Mutating a minibinder against a TetR family transcriptional regulator

The target is a TetR family transcriptional regulator from Actinomycetes.

Target sequence: MNPRSVRAHNDVLAATIALLDEGGLPAATVDAISSRSGVSKATIYKHWPNRTAVAAEAFGRRMTDAIPLPDSGNARDDLSEQVRRVSAFYAGRHGLVFAQLLAATVADPEAAPFFREFFLDGRRQAVAVLWDRAVSRGEVKASVSVDTAIDLLFGPLIFRLLSGHAPLSPPDADALASAALTGLLA

Starting binder: MTRSSWASYFFYRYLKRLYRKGQESLLPYIERILRRSDFSPEVREELEEDLEEAMEERRRRRR

This is the structural model for those sequences.
Amino acid sequence: MNPRSVRAHNDVLAATIALLDEGGLPAATVDAISSRSGVSKATIYKHWPNRTAVAAEAFGRRMTDAIPLPDSGNARDDLSEQVRRVSAFYAGRHGLVFAQLLAATVADPEAAPFFREFFLDGRRQAVAVLWDRAVSRGEVKASVSVDTAIDLLFGPLIFRLLSGHAPLSPPDADALASAALTGLLA
Amino acid sequence: MTRSSWASYFFYRYLKRLYRKGQESLLPYIERILRRSDFSPEVREELEEDLEEAMEERRRRRR
Repeated sequence: MNPRSVRAHNDVLAATIALLDEGGLPAATVDAISSRSGVSKATIYKHWPNRTAVAAEAFGRRMTDAIPLPDSGNARDDLSEQVRRVSAFYAGRHGLVFAQLLAATVADPEAAPFFREFFLDGRRQAVAVLWDRAVSRGEVKASVSVDTAIDLLFGPLIFRLLSGHAPLSPPDADALASAALTGLLA
Repeated sequence: MTRSSWASYFFYRYLKRLYRKGQESLLPYIERILRRSDFSPEVREELEEDLEEAMEERRRRRR
């Protein structure tokens, strides 16, 4: 890899993360990102079609970095812990930014692939490690696809975040995980 | 690097960080990323060398 290209890429993402922390998606304009990172707008537009795409990539990286995988030796415990960790991330200061990005990417076909690649697929790959281990240990129904399992375990968290109809507290995350896992365990 | 290559690179680094912290069961998943991603030969070689360094570090810590 070209070290200067990696550094510039990382500088853009770091500047974007800082702007998202300061004022959410509205603060992360390409002009502001360029000014903060020292990377030209021409270089930014070479790699990202618009600010929503940059923000989707930066946020996806932030979320993955913030949520390590558990490895307790027990698949049910690891899946439950992952639900708790994701719920806590949404309940914290980052939840509003996630909701803004989801809404913006639904409306923007150029940014949607970045949200899908860096957030959705990234999260699914991380959980798939836990699911694969659970299958190999015989602890979950192998007949249930990993995509179905992920939707059941994590979909309700996104719905609660977006609608605000129910809490994302640790006990509520545990209740959601328990209900979903009752249907998924062998 | 393409969008897909950046995503794979980022996930590689994420799993390798957890591996360095002791999650040695992640090694097959890290190796799978290197094999299945569309990295250029130069990037792939660099990341393979980087992984070998992490593996050697883990072996030394076990002694």

All structures and binding effects below were computed, and none was measured.

Step 1. L18N, applied to the starting binder, yielded a looser predicted binder. L18, in binder helix 1, had packed against target loop residues P68 and L69. The asparagine hydrogen-bonded to the L69 backbone instead, which apparently did not repay the lost hydrophobic packing. The starting design remained the parent.

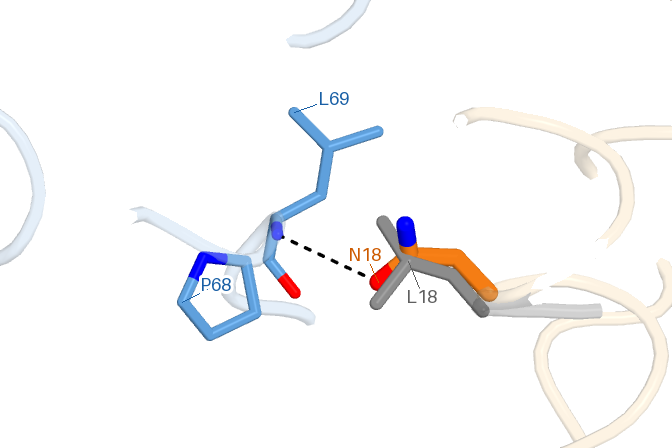
L18N beside target P68 and L69, with the old side chain gray, the new one orange and target residues blue. Dashes in these pictures mark polar contacts in a single prediction; only those that persist from model to model count as bonds in the text.

Step 2. With S4K, predicted binding stayed put. The helix 1 serine had only grazed target E117, whereas lysine formed a salt bridge with it. Exposed ion pairs compete with water and often add little, which may explain this. The mutation was not kept.

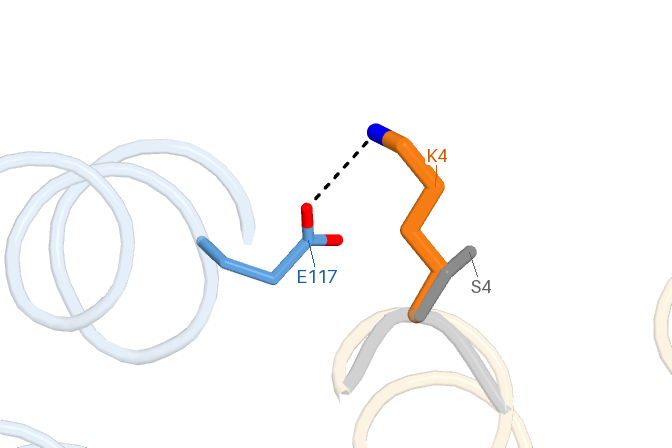
S4K beside target E117.

Step 3. With F10D, the binder's modelled hold on the target tightened. The helix 1 phenylalanine had lain against target R61, and aspartate made a salt bridge with that arginine. Pairing the charge seemed to outweigh both the lost ring and the nearby negative charge of target E57. Binder S25 also gained a hydrogen bond to target D71. This became the parent.

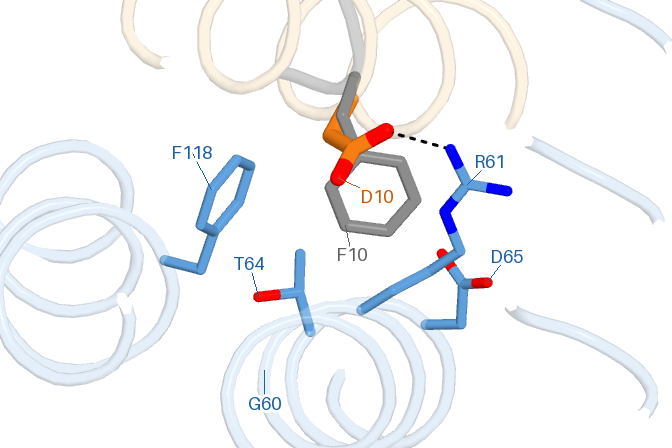
F10D with target R61, T64, D65 and F118.

Step 4. Y14F and L26D together yielded a much looser predicted binder. In helix 1, F14 still packed on target T64, P68 and L69 but lost the tyrosine's hydrogen bonds to the I67 and L69 backbone. In helix 2, L26 had skimmed target V129 and R133, and D26 formed a salt bridge with R133. Either the missing hydroxyl or a charge in place of leucine could have been responsible. Both were dropped.

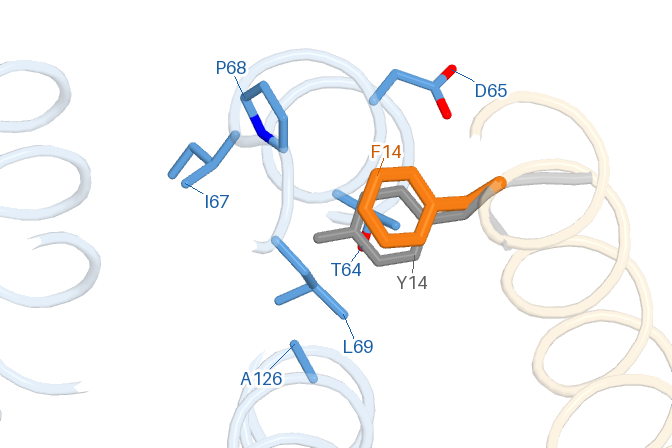
Y14F with target T64, I67, P68 and L69.

Step 5. When L18N was tried on the F10D parent, computed binding went down sharply. N18 touched target P68 and L69 and hydrogen-bonded to the L69 backbone, but the binder shifted. Binder Y14 lost its packing on P68, and both Y14 and binder Q23 lost their bonds to the L69 backbone. That disturbed grip on the loop probably explained the drop, and the parent stood.

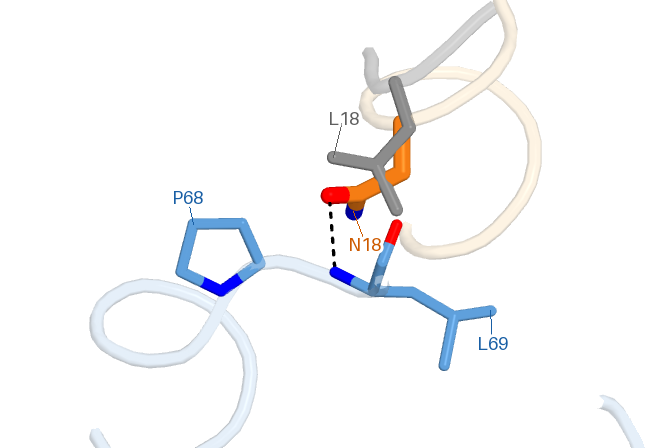
L18N with target P68 and L69.

Step 6. With R3Y, the predicted hold was essentially unchanged. Near the start of helix 1, R3 had rested on target P113, F114, E117 and F118. Tyrosine settled on target D121 and Q125 instead, while binder S4 picked up hydrogen bonds to E117. One set of contacts seemed to replace the other, and R3 was retained.

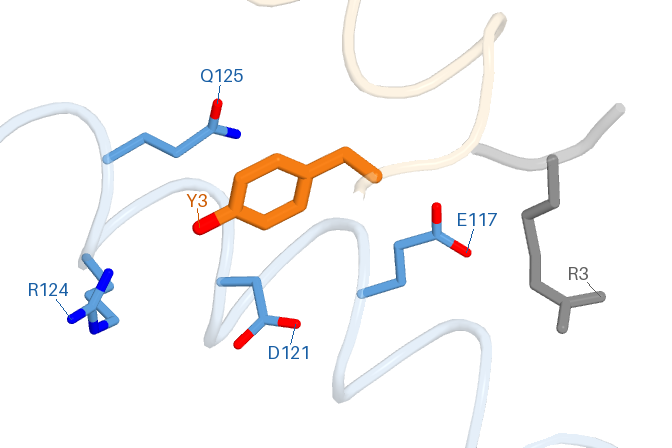
R3Y with target E117, D121 and Q125, the old binder laid onto the new pose.

Step 7. S4R plus Y9Q, both in helix 1, gave a looser binder in the prediction. R4 only brushed target E117, as serine had. Y9 had packed on target V6, whereas Q9 merely grazed target M1. Losing the aromatic packing was a plausible cause, though neither mutation was tested alone. Neither was kept.

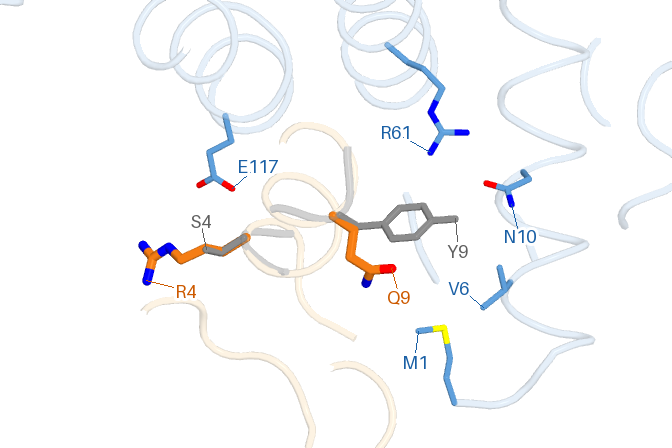
Y9Q and S4R with target M1, V6 and E117.

Step 8. Under Y14E, predicted binding went down. Glutamate kept the contact with target T64 and found a salt bridge with target R123, but gave up the packing on P68 and L69 and both backbone hydrogen bonds. An ion pair appeared a poor substitute for a ring against this largely nonpolar loop. Y14 stayed.

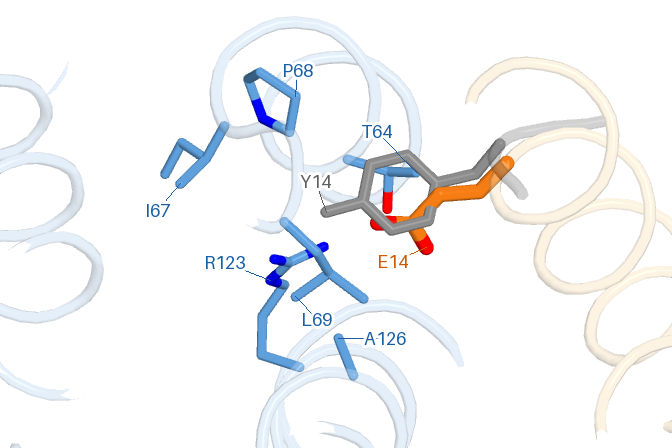
Y14E with target T64, P68, L69 and R123.

Step 9. With F11N, the modelled hold loosened. F11, in helix 1, had covered target Q125 and A126, while the smaller, polar asparagine reached only Q125. Binder S25 also lost its bond to target D71. This stretch of target helix seemed to prefer broad hydrophobic cover, and F11 was retained.

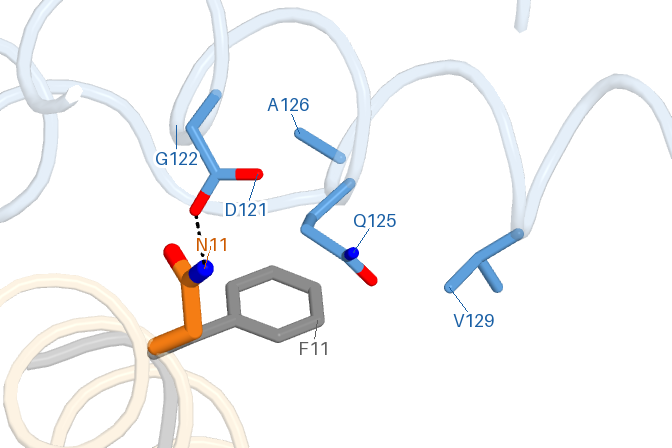
F11N with target Q125, A126 and V129.

Step 10. Y29K with S40N yielded a binder predicted to be about equivalent to the parent. In helix 2, K29 preserved the packing on target V129 and turned the tyrosine's hydrogen bond with target D132 into a salt bridge. In a binder loop, N40 kept the serine's bond to the target M1 backbone and added some packing. Each largely took over its predecessor's job, which may be why little changed. Neither was carried forward.

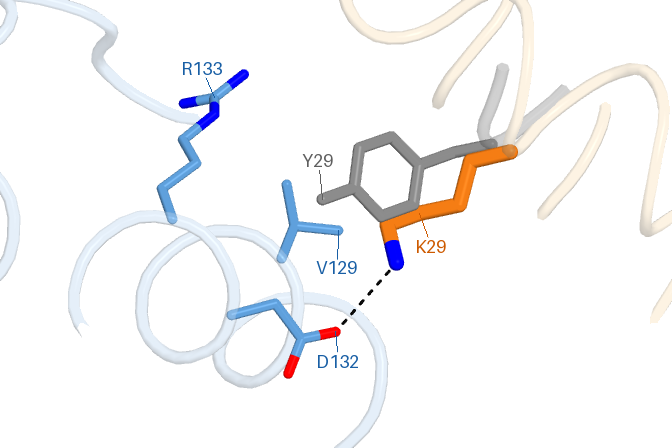
Y29K with target V129, D132 and R133.

Step 11. On introducing Y9G and L26W, predicted binding fell steeply. The complex could not be placed reliably, so the new contacts were unknown. Glycine removed the ring that had met target V6 and tends to destabilize helices, while tryptophan may have been too bulky near target V129 and R133. Both were discarded.

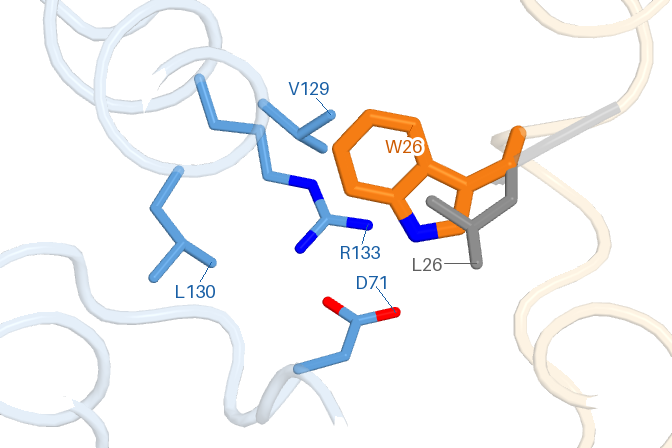
L26W with target V129 and R133, the variant laid onto the earlier design's pose.

Step 12. With A7Y and R13Y, both in helix 1, the computed hold loosened greatly. A7 had sat against target E117 and F118. Y7 spread over F118, D121, G122 and Q125 and bonded to the D121 backbone, while binder R3 lost target P113. Y13 removed a like-charge approach to target R61 but made no lasting contact. These contacts did not readily explain so large a drop, though the ring at position 7 may have crowded a snug site. The parent was kept.

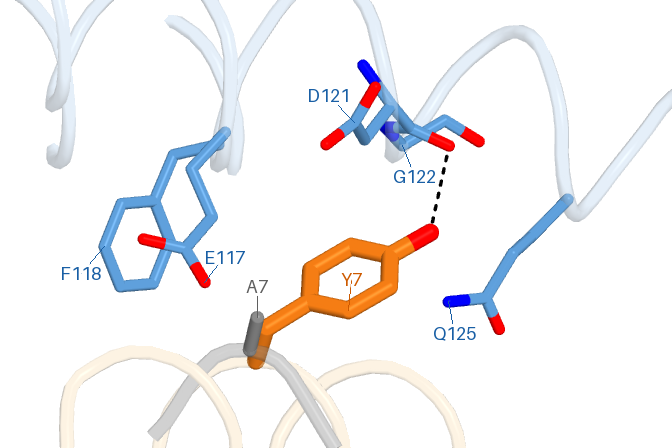
A7Y with target F118, D121, G122 and Q125.

Step 13. Y14N combined with Y29K yielded a looser predicted binder. N14 held only target T64, losing the loop packing and backbone bonds, while K29 again paired with target D132. Since Y29K had been tolerated in step 10, albeit with another partner, the missing ring at position 14 was the likelier cause. Both were dropped.

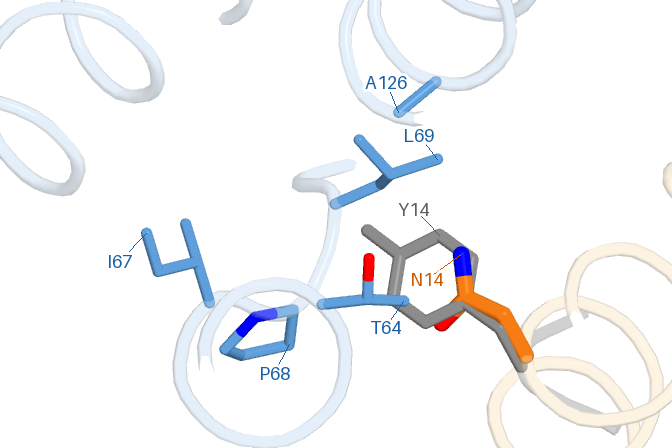
Y14N with target T64, I67, P68 and L69.

Step 14. With F11V and S40T, expected binding went down. V11 touched target Q125 but not A126, and T40 lost the serine's bond to the target M1 backbone. The blame could not be divided, but the resemblance to F11N suggested that position 11 needed size as well as hydrophobicity. Neither was kept.

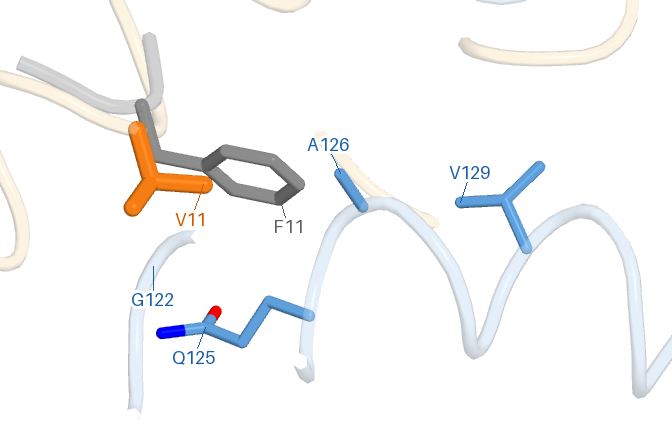
F11V with target Q125, A126 and V129.

Step 15. With R3Q and L15E, the predicted hold became far looser, and no dependable binding arrangement emerged. R3 had lain along target P113, F114, E117 and F118, while L15, in helix 1, had only just reached target L69. Because position 3 had accepted tyrosine, a charge at the possibly buried position 15 was a suspect, though this was untested. The parent stood.

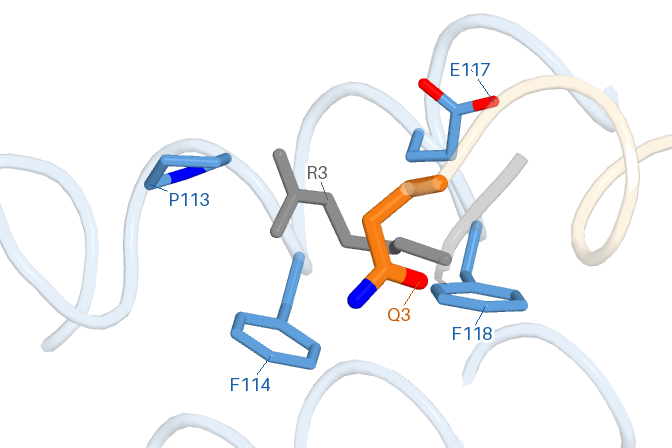
R3Q with target P113, F114, E117 and F118, the variant laid onto the earlier design's pose.

Step 16. L15I and Q23K together yielded a far looser predicted binder, again with an uncertain placement. Q23, in the loop after helix 1, had bonded to the target L69 backbone and packed on D71. Lysine lacks that amide, and the branched isoleucine might have disturbed the binder's own packing, but there were no reliable contacts to check either idea. Both were discarded.

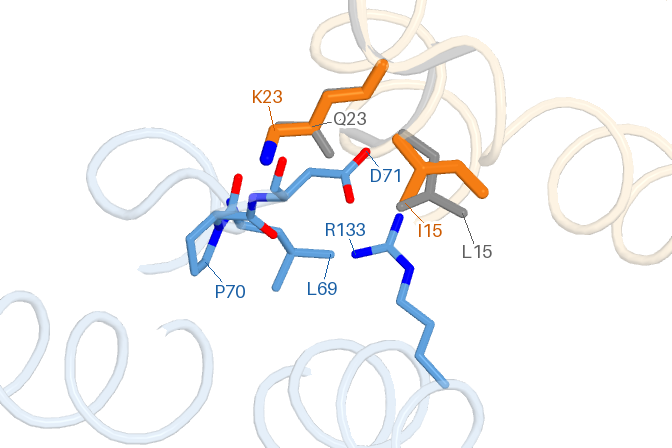
Q23K and L15I with target L69, D71 and R133, the variant laid onto the earlier design's pose.

Step 17. When L18N was paired with S25D, predicted binding went up. N18 gave up target P68 but packed on L69 and bonded to its backbone. In helix 2, S25 had hydrogen-bonded to target D71 and R133, and D25 formed a salt bridge with R133 despite the like charge of D71. Binder Y14, Q23 and L26 gained contacts with target A126, R133 and L69, respectively. L18N alone had fared badly on this parent, so S25D made the difference, perhaps by steadying the binder beside the loop. Whether S25D needed N18 was not tested. The double mutant became the parent.

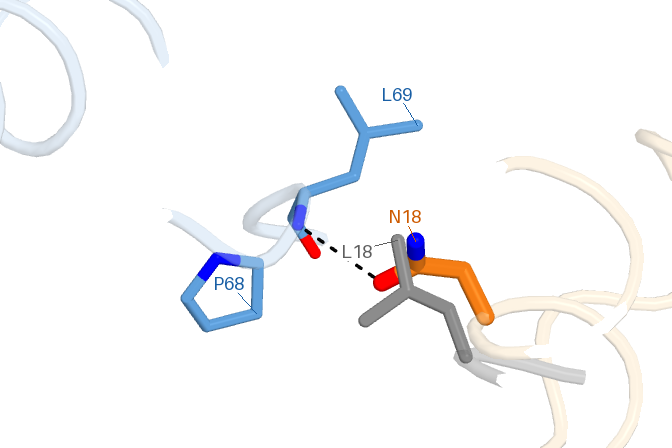
L18N next to target P68 and L69.

Step 18. With Y14F on the new parent, the modelled hold was about unchanged. The ring still packed on target T64, P68, L69 and A126, although the backbone hydrogen bonds were gone. Here the ring apparently mattered more than the hydroxyl. That cast suspicion on L26D in step 4, though the parents differed. Y14 was retained.

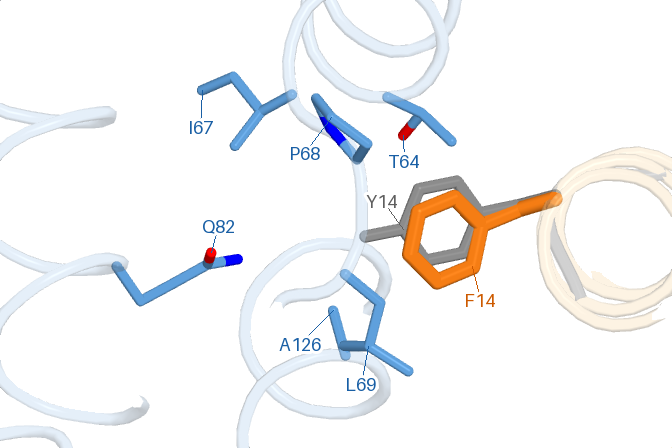
Y14F with target T64, P68, L69 and A126.

The best design came from step 17 and carried F10D, L18N and S25D. It was predicted to bind far better than the starting design, with a confidently modelled interface.

Final binder: MTRSSWASYDFYRYLKRNYRKGQEDLLPYIERILRRSDFSPEVREELEEDLEEAMEERRRRRR

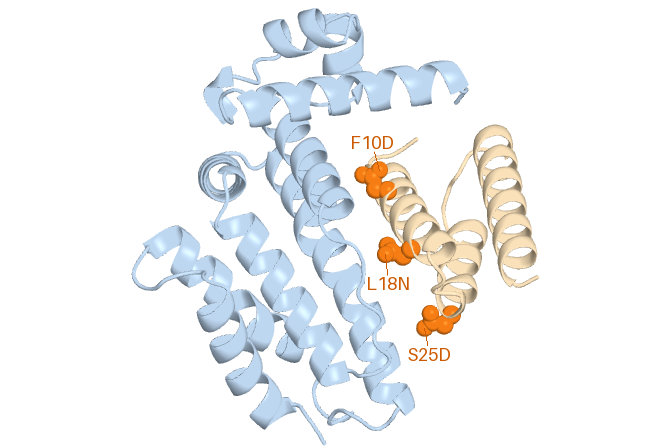
The final complex, with the target pale blue, the binder pale orange and side chains that differ from the start as orange spheres.

For this target, the predictions favored an aromatic ring at binder position 14 against target T64, P68 and L69, and a large hydrophobic side chain at 11 over target Q125 and A126. They also favored aspartates at binder positions 10 and 25, facing target R61 and R133. Asparagine at 18 was favorable only alongside D25. Binder W6, on target V6, H9 and F118, and binder R17, paired with target D65, also lay in the final interface but were never varied.

The predictions argued against smaller or polar replacements for binder F11 and against losing the ring at 14. Changes at binder positions 7, 9, 13, 15, 23 and 26 also fared poorly, though only ever in pairs. New salt bridges to target E117 or D132 brought no clear predicted gain, and one to R123 did not make up for lost aromatic packing.